Mutating a nanobody against a Naegleria rhodanese domain

The target is a rhodanese domain-containing protein from Naegleria.

Target sequence: MAKLITKQELSSLLQTNPSHVVLLDVREPSEYTSSDLPAIHSSAHNIPINTLKEAFHLNDTEFKNKYGFEKPKPTDSIVCYCKLGGRAQKATDTLAELGYENVRCFKGSASEWWSN

Starting nanobody, numbered sequentially along the chain: QVQLVESGGGLVQPGGRLRLSCAASGFTNINYITQWYRQSPGTERELVAAISSNGRITDYGDSVKGRFTISRDNAKTTVYLEMNSLKPEDTATYYCSAVQGETEYWGRGTQVTVSS

Co-folded model of the target and the binder:
């Protein structure tokens, strides 16, 4: 079963320890760059859901060259989000199957993050 | 005490229409996202559609875009899935899911069968 993280907990993490979590936006690039539902934090990295599994099969050097950040280690804390949580849930499940131990899904995603 | 009850499934010809309902009870407020998933025997559960708590933001799986519409009536605490142009590959058990905070709730499912 996928582990969830609330908006409140994620907001606290990002305010105090943003470098202690790898934040993955699994939306399409056009959504990630959109002004309507912007990335929820400047630390967010975009890897679209449909390429996520391929991305995580790359070695560390290939991953960094292609995506511009260090490939997460299996023990790193990872939070996935998208627009409304569906793609993020798939992302979380995919990474867990690949051996990532600390992956959480922000189910409310960008829609909840930017809601009043 | 939270309960989700799906209804509206049935047998329909290809090209037909169905409307699924997900009636929610036991929530103390409407601040939850709602998702439809489906699953056929021998396959993984697939996200069909999602809707935000206020109903203004929606998302759809690629295989159903343009054919299915999710909507929400908060006065009735019910989420709908309008299914048009049904195909045999839409045959599945359809499950409603709701997420509030860290808790995910599931209905028991309703069967949709599209037969030629």
């Amino acid at each position: 079963m996928a582990k969830l993280i609330t908006k409140q907990e994620l907001s606290s993490l990002l305010q105090t320890n943003p470098s202690h979590v790898v934040l993955l936006d699994v939306r399409e690039p056009s959504e990630y760059t959109s002004s309507d539902l912007p990335a929820i934090h400047s630390s967010a990295h975009n890897i679209p859901i449909n390429t996520l599994k391929e991305a995580f099969h790359l070695n560390d050097t290939e991953f960094k060259n292609k995506y511009g950040f260090e490939k997460p280690k299996p023990t790193d804390s990872i939070v996935c989000y998208c627009k409304l949580g569906g793609r993020a849930q798939k992302a979380t499940d995919t990474l867990a199957e690949l051996g990532y131990e600390n992956v959480r899904c922000f189910k409310g995603s960008a829609s909840e993050w930017w809601s009043n | 005490q939270v309960q989700l009850v799906e209804s509206g499934g049935g047998l329909v010809q290809p090209g037909g229409r169905l409307r699924l309902s997900c009636a929610a009870s036991g929530f103390t407020n409407i601040n939850y996202i709602t998702q439809w998933y489906r699953q056929s025997p021998g396959t993984e559960r697939e996200l069909v559609a999602a809707i935000s708590s206020n109903g203004r933001i929606t998302d759809y799986g690629d295989s159903v875009k343009g054919r299915f519409t999710i909507s929400r009536d908060n006065a009735k605490t019910t989420v709908y899935l309008e299914m048009n142009s049904l195909k045999p590959e839409d045959t599945a058990t359809y499950y409603c899911s709701a997420v509030q905070g860290e808790t995910e709730y599931w209905g028991r499912g309703t069967q949709v069968t599209v037969s030629s």

All structures and binding outcomes here come from computed models of the complex, and none is measured.

Computed against the starting sequence, A50T+G101E is strongly negative for binding. In the parent sequence, the binder's Ala50 in CDR2 rests against target Leu84, while Gly101 in CDR3 only grazes target Thr6. Both mutations add bulk, and the model no longer places the binder reliably. Either could be responsible.

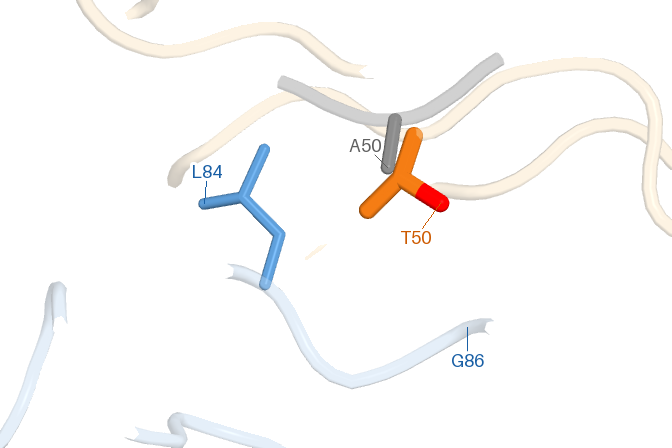
A50T near target Leu84 and Gly86, with the old side chain in gray, the new one in orange and target residues in blue. Here and below, any dashes link polar atoms that lie close in one sampled model; the text follows the consensus of the predictions, so the two can differ.

The way I read the prediction, I30N+S53P is a gain for binding. Neither position 30 in CDR1 nor position 53 in CDR2 keeps a steady hold on the target, before or after, so contacts do not explain it. Proline might stiffen its loop, but the two effects cannot be separated. Both mutations join the parent sequence.

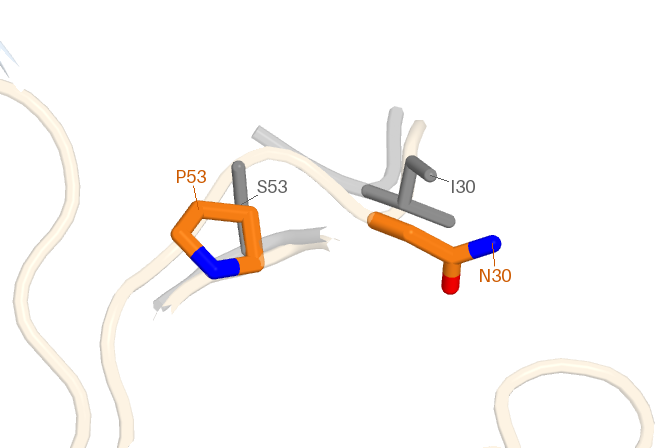
I30N and S53P, with no target residue near enough to draw.

With A50K+D59S in place, the target is predicted to be engaged far worse than by the parent sequence, and no dependable binding position emerges. In CDR2, Asp59 lies against target Lys83 and forms a salt bridge with target Arg87. Serine gives up that charge, while Lys50 brings a long, positive side chain to the site beside target Leu84. Both look ill suited to this basic stretch.

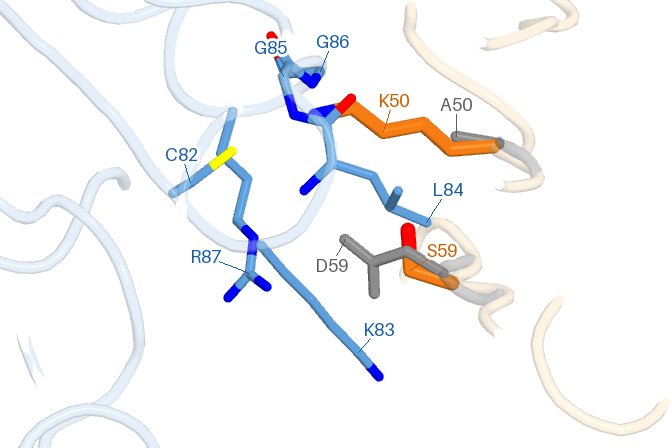
D59S and A50K laid onto the parent's pose, beside target Lys83, Leu84 and Arg87.

If I33T+I51S is engineered into this binder, the target is expected to find it a much looser partner. Ile33 in CDR1 sits against target Leu84 and Gly108, whereas the smaller, polar Thr33 only brushes Lys107 and Gly108. Binder position 51 hardly reaches Leu84 in either form. The binder's Gln35 also loses its hydrogen bonds to Lys107 and the Leu84 backbone, suggesting that the damage spreads beyond the mutated sites. The parent stays.

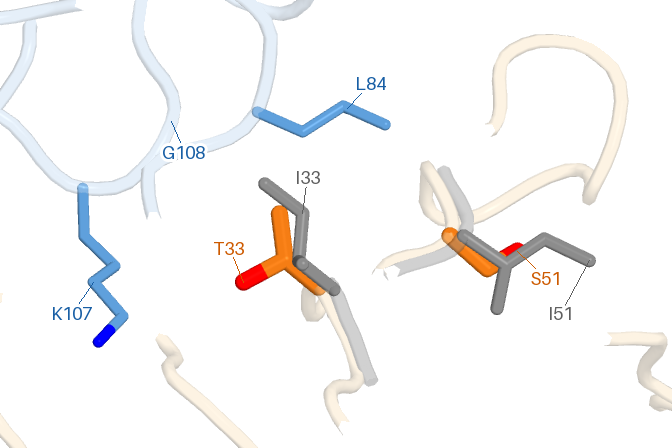
I33T and I51S with target Leu84, Lys107 and Gly108.

Computed against the parent sequence, A50L+S52Y is heavily negative for binding, and the complex becomes uncertain. Both CDR2 residues face target Leu84, Ala50 closely and Ser52 only marginally. Leucine would match that neighbor chemically, but a good match also needs room, and these two larger side chains together probably lack it.

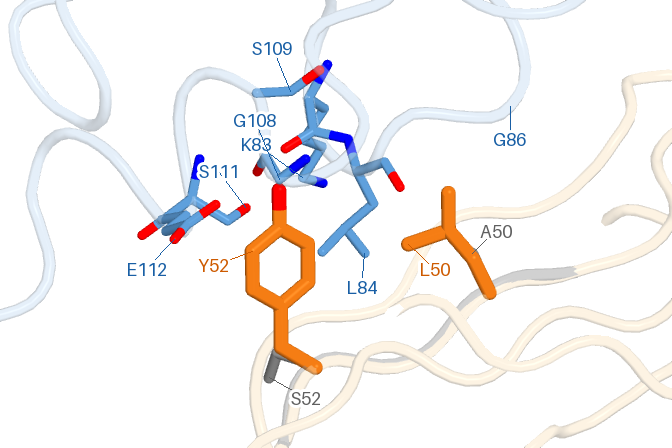
A50L and S52Y laid onto the parent's pose, near target Lys83, Leu84 and Ser111.

As I see the models, S52R+E102K is a large loss for binding. Glu102 in CDR3 leans on target Thr6 and lies near the like-charged target Glu9, so lysine looks sensible on paper. Arg52, however, puts a large charged group beside target Leu84. The pair yields no trustworthy arrangement, leaving any benefit of the charge reversal unknown.

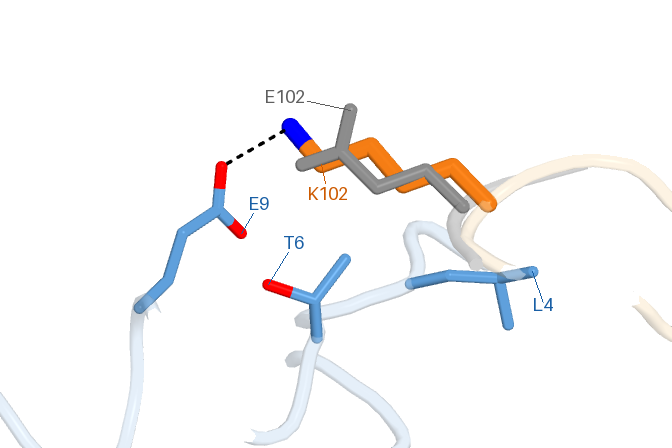
E102K with target Leu4, Thr6 and Glu9.

With I57R+G101I in place, the modelled target is engaged far worse than by the parent sequence. Ile57 in CDR2 lies across target Lys83, Leu84 and Ser111, and arginine would bring positive charge next to that lysine. Ile101 adds a branched side chain where glycine just skims target Leu4 and Thr6. The binder finds no convincing placement, and the cause could lie in either loop.

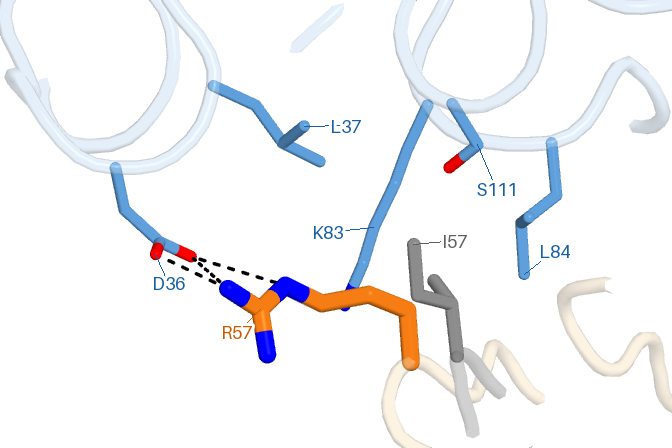
I57R with target Asp36, Leu37, Lys83, Leu84 and Ser111.

If E102L is built into this binder, the target is predicted to find it a looser partner. Leucine removes the like-charge pairing with target Glu9 and extends the contact from Thr6 to Leu4 and Ile5. Those changes look favorable and do not account for the result, a reminder that more contact need not mean a better design. Glu102 stays.

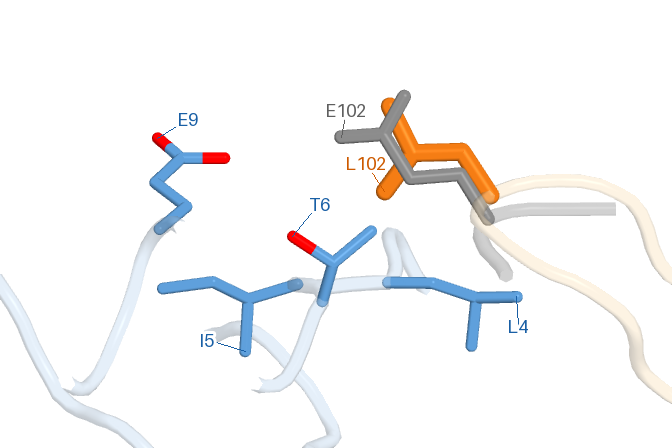
E102L with target Leu4, Ile5, Thr6 and Glu9.

Computed against the parent sequence, I33L+T58R is negative for binding. Leu33 still meets target Leu84 but trades Gly108 for Lys107. Position 58 in CDR2 hydrogen-bonds to target Lys83 through its backbone, so arginine keeps that bond. The altered shape at 33 or the added positive charge at 58 may be the cost.

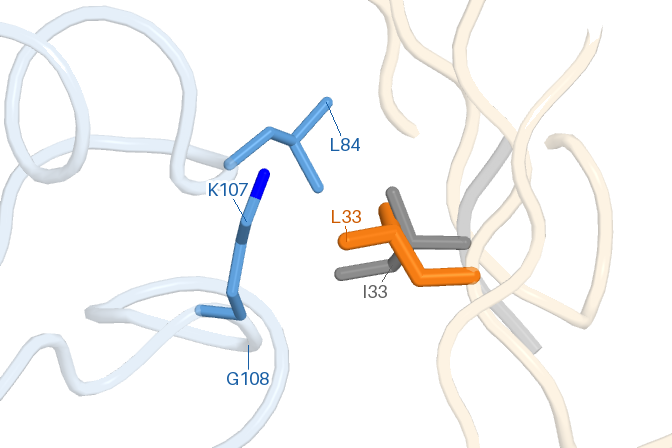
I33L with target Leu84, Lys107 and Gly108.

To my eye, V99Y is a predicted gain for binding. This CDR3 position lies against target Lys107 both before and after. A lysine has a long hydrocarbon stem beneath its charge, and a flat aromatic ring plausibly covers it better than a short valine. Tyr99 is carried into the parent sequence.

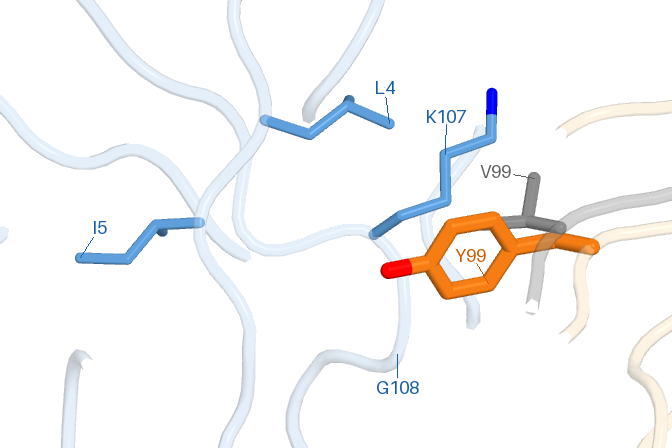
V99Y with target Leu4, Ile5, Lys107 and Gly108.

With I33V+Y99D in place, the target is expected to be engaged much worse than by the parent sequence, and the binder's position is left unresolved. Valine shortens the side chain that meets target Leu84 and Gly108. Aspartate could in principle pair with target Lys107, but it sacrifices the ring lying against it. Together they probably remove too much nonpolar surface.

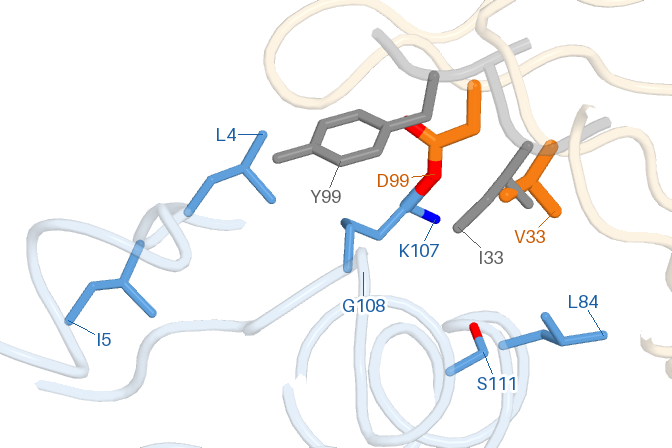
Y99D and I33V near target Leu84, Lys107 and Gly108.

If I57V+Y99L is introduced, the target is predicted to find this binder a far looser partner. Val57 still reaches target Leu37, Lys83, Leu84 and Ser111, and Leu99 still meets Lys107. The framework's Glu44 even loses its unfavorable closeness to target Glu97. The contacts therefore offer little explanation, though two smaller side chains may fill the same sites less well.

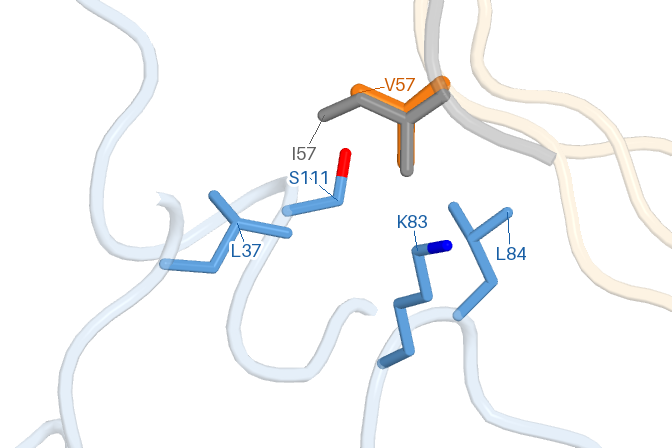
I57V with target Leu37, Lys83, Leu84 and Ser111.

Computed against the parent sequence, S52V is sharply negative for binding. Ser52 makes only glancing contact with target Leu84, yet valine alone is enough to leave the model without a credible complex. As with the tyrosine and arginine tried here, the likely trouble is extra bulk or the missing serine hydroxyl, which may support CDR2.

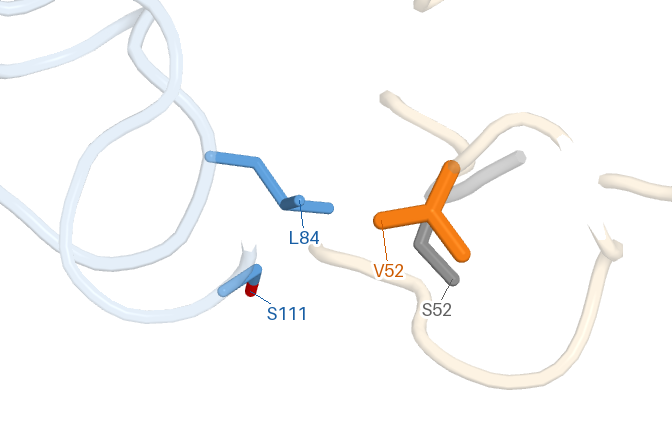
S52V with target Leu84 and Ser111.

The way I interpret the prediction, I57Y is a gain for binding. Tyrosine keeps the contacts with target Leu37, Lys83 and Leu84, gives up Ser111, and reaches Asp36, lying against it and forming a hydrogen bond. The binder's neighboring Arg56 gains a salt bridge to that same aspartate. Elsewhere, binder Asp59 stops leaning on Lys83, and two like-charge pairings disappear, binder Asp59 with target Glu31 and binder Glu102 with target Glu9. The ring seems to preserve the nonpolar fit while delivering a polar tip to Asp36. Tyr57 enters the parent sequence.

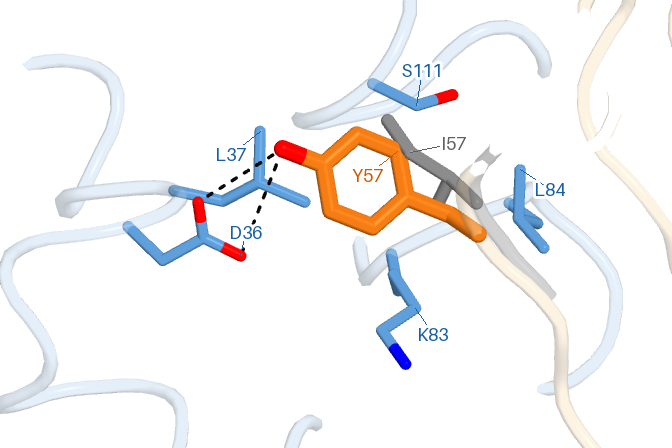
I57Y with target Asp36, Leu37, Lys83, Leu84 and Ser111.

With A50W in place, the target is predicted to be engaged far worse than by the parent sequence. Tryptophan replaces a single methyl group against target Leu84, and no reliable complex results. Threonine, lysine and leucine fared similarly alongside other mutations, but this design isolates the position and suggests that it has room only for something small.

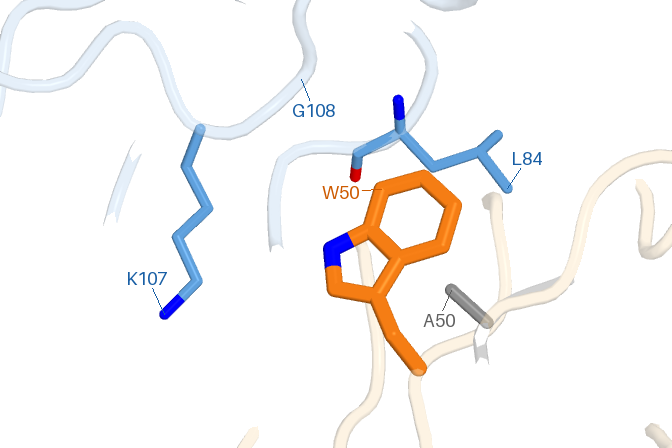
A50W with target Leu84, Lys107 and Gly108.

If I33L+Q35E is engineered in, the target is expected to find the binder a looser partner. Gln35 in CDR1 has only faint contact with target Leu84 and Lys107 in this parent, and glutamate makes a salt bridge to Lys107. Leu33 again shifts from Gly108 to Lys107. Meanwhile, binder Tyr57 moves toward Ser111, and both it and Arg56 let go of target Asp36. The new bridge apparently cannot offset these changes.

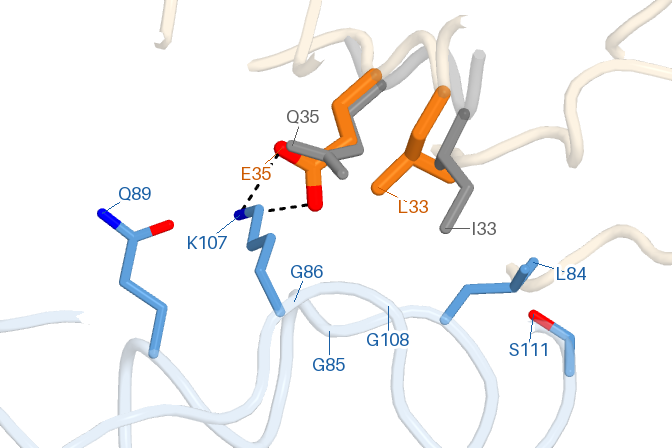
Q35E and I33L near target Leu84, Lys107 and Gly108.

Computed against the parent sequence, Y57F+E102T is negative for binding. Phe57 keeps the ring against target Leu37, Lys83 and Leu84 and picks up Ser111, but without a hydroxyl it loses Asp36. The Arg56 salt bridge goes too. This fits a role for the hydroxyl, although Thr102 also retreats to a light touch on target Leu4 and Thr6 and may share the blame.

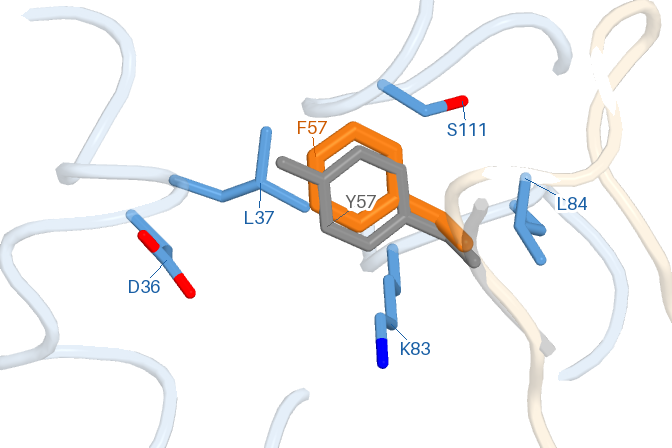
Y57F with target Asp36, Leu37, Lys83, Leu84 and Ser111.

As I read it, Y99T is a predicted loss for binding. In this parent, Tyr99 covers both target Lys107 and Gly108, while threonine reaches only Lys107. The effects travel: binder Ile33 leaves Leu84, Glu102 is again near target Glu9, and Tyr57 shifts toward Ser111 as its hydrogen bond and the Arg56 bridge to Asp36 break. The ring at 99 may help seat the whole binder.

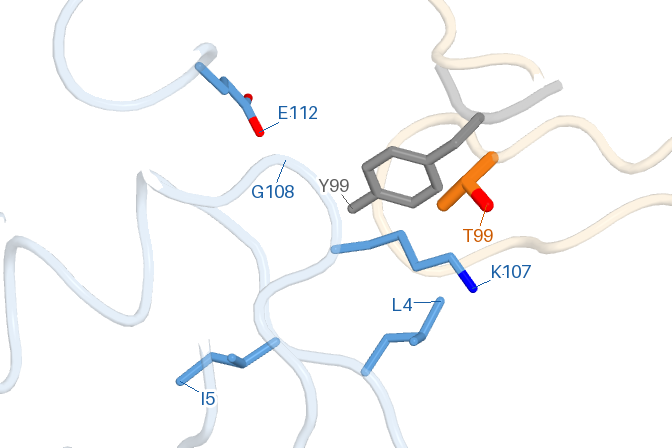
Y99T with target Leu4, Ile5, Lys107, Gly108 and Glu112.

With Y99V in place, the modelled target is engaged worse than by the parent sequence. Restoring the original valine keeps the contact with target Lys107, loses Gly108 and returns binder Glu102 to the vicinity of target Glu9. Since nonpolar valine falls short just as polar threonine does, the tyrosine's size and shape probably matter. Tyr99 stays.

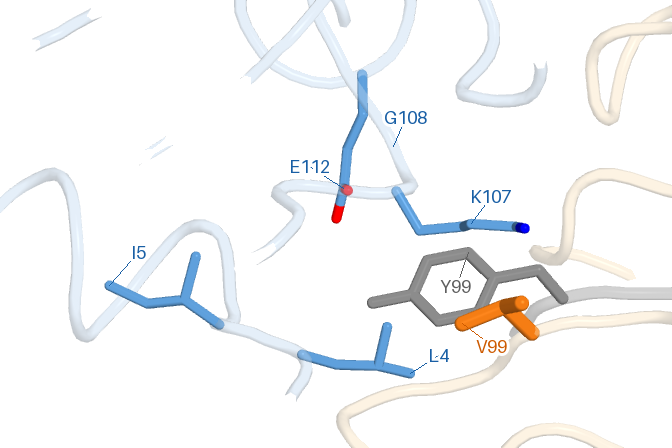
Y99V with target Leu4, Ile5, Lys107, Gly108 and Glu112.

The best design overall carries I30N+S53P+I57Y+V99Y. It is predicted to bind far better than the starting nanobody, and its interface is modelled with confidence.

Final sequence: QVQLVESGGGLVQPGGRLRLSCAASGFTNNNYITQWYRQSPGTERELVAAISPNGRYTDYGDSVKGRFTISRDNAKTTVYLEMNSLKPEDTATYYCSAYQGETEYWGRGTQVTVSS

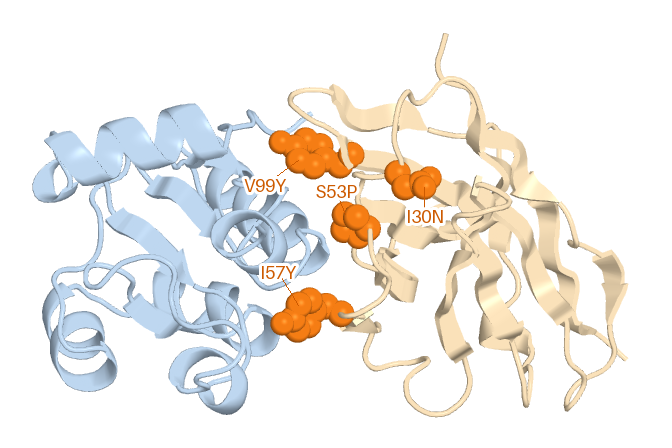
The final complex, with the target in pale blue, the binder in pale orange and the mutated side chains as orange spheres.

The predictions favor a binder that fits closely around two target loops, one bearing Lys83 and Leu84, the other Lys107 and Gly108. Leu84 is best met by the binder's Ile33, a small Ala50 and the ring of Tyr57, with Ser52 left alone nearby. Position 57 benefits from a ring with a hydroxyl that reaches target Asp36, joined by the positive charge of Arg56. Position 99 does best with tyrosine spanning Lys107 and Gly108. Asn30 and Pro53 are favored as a pair, without direct contact.

Around these sites, the final model answers the target's basic residues with acidic and polar groups. Binder Asp59 bridges to Arg87, Glu104 bridges to Lys107, Tyr37 hydrogen-bonds to Lys107, and the backbone of Thr58 bonds to Lys83. Binder Leu47 rests on Gly86, Glu102 on Thr6, and Asp62 hydrogen-bonds to target Asn50. Most of these supporting contacts are not tested individually.

The predictions argue against added bulk at binder positions 50 and 52, smaller side chains at 99 and leucine at 102. Less directly, they discourage replacing Ile33, enlarging Gly101 or losing the links to target Asp36. A new salt bridge or hydrophobic contact is not enough in these models, and it has to be weighed against what changes across the rest of the interface.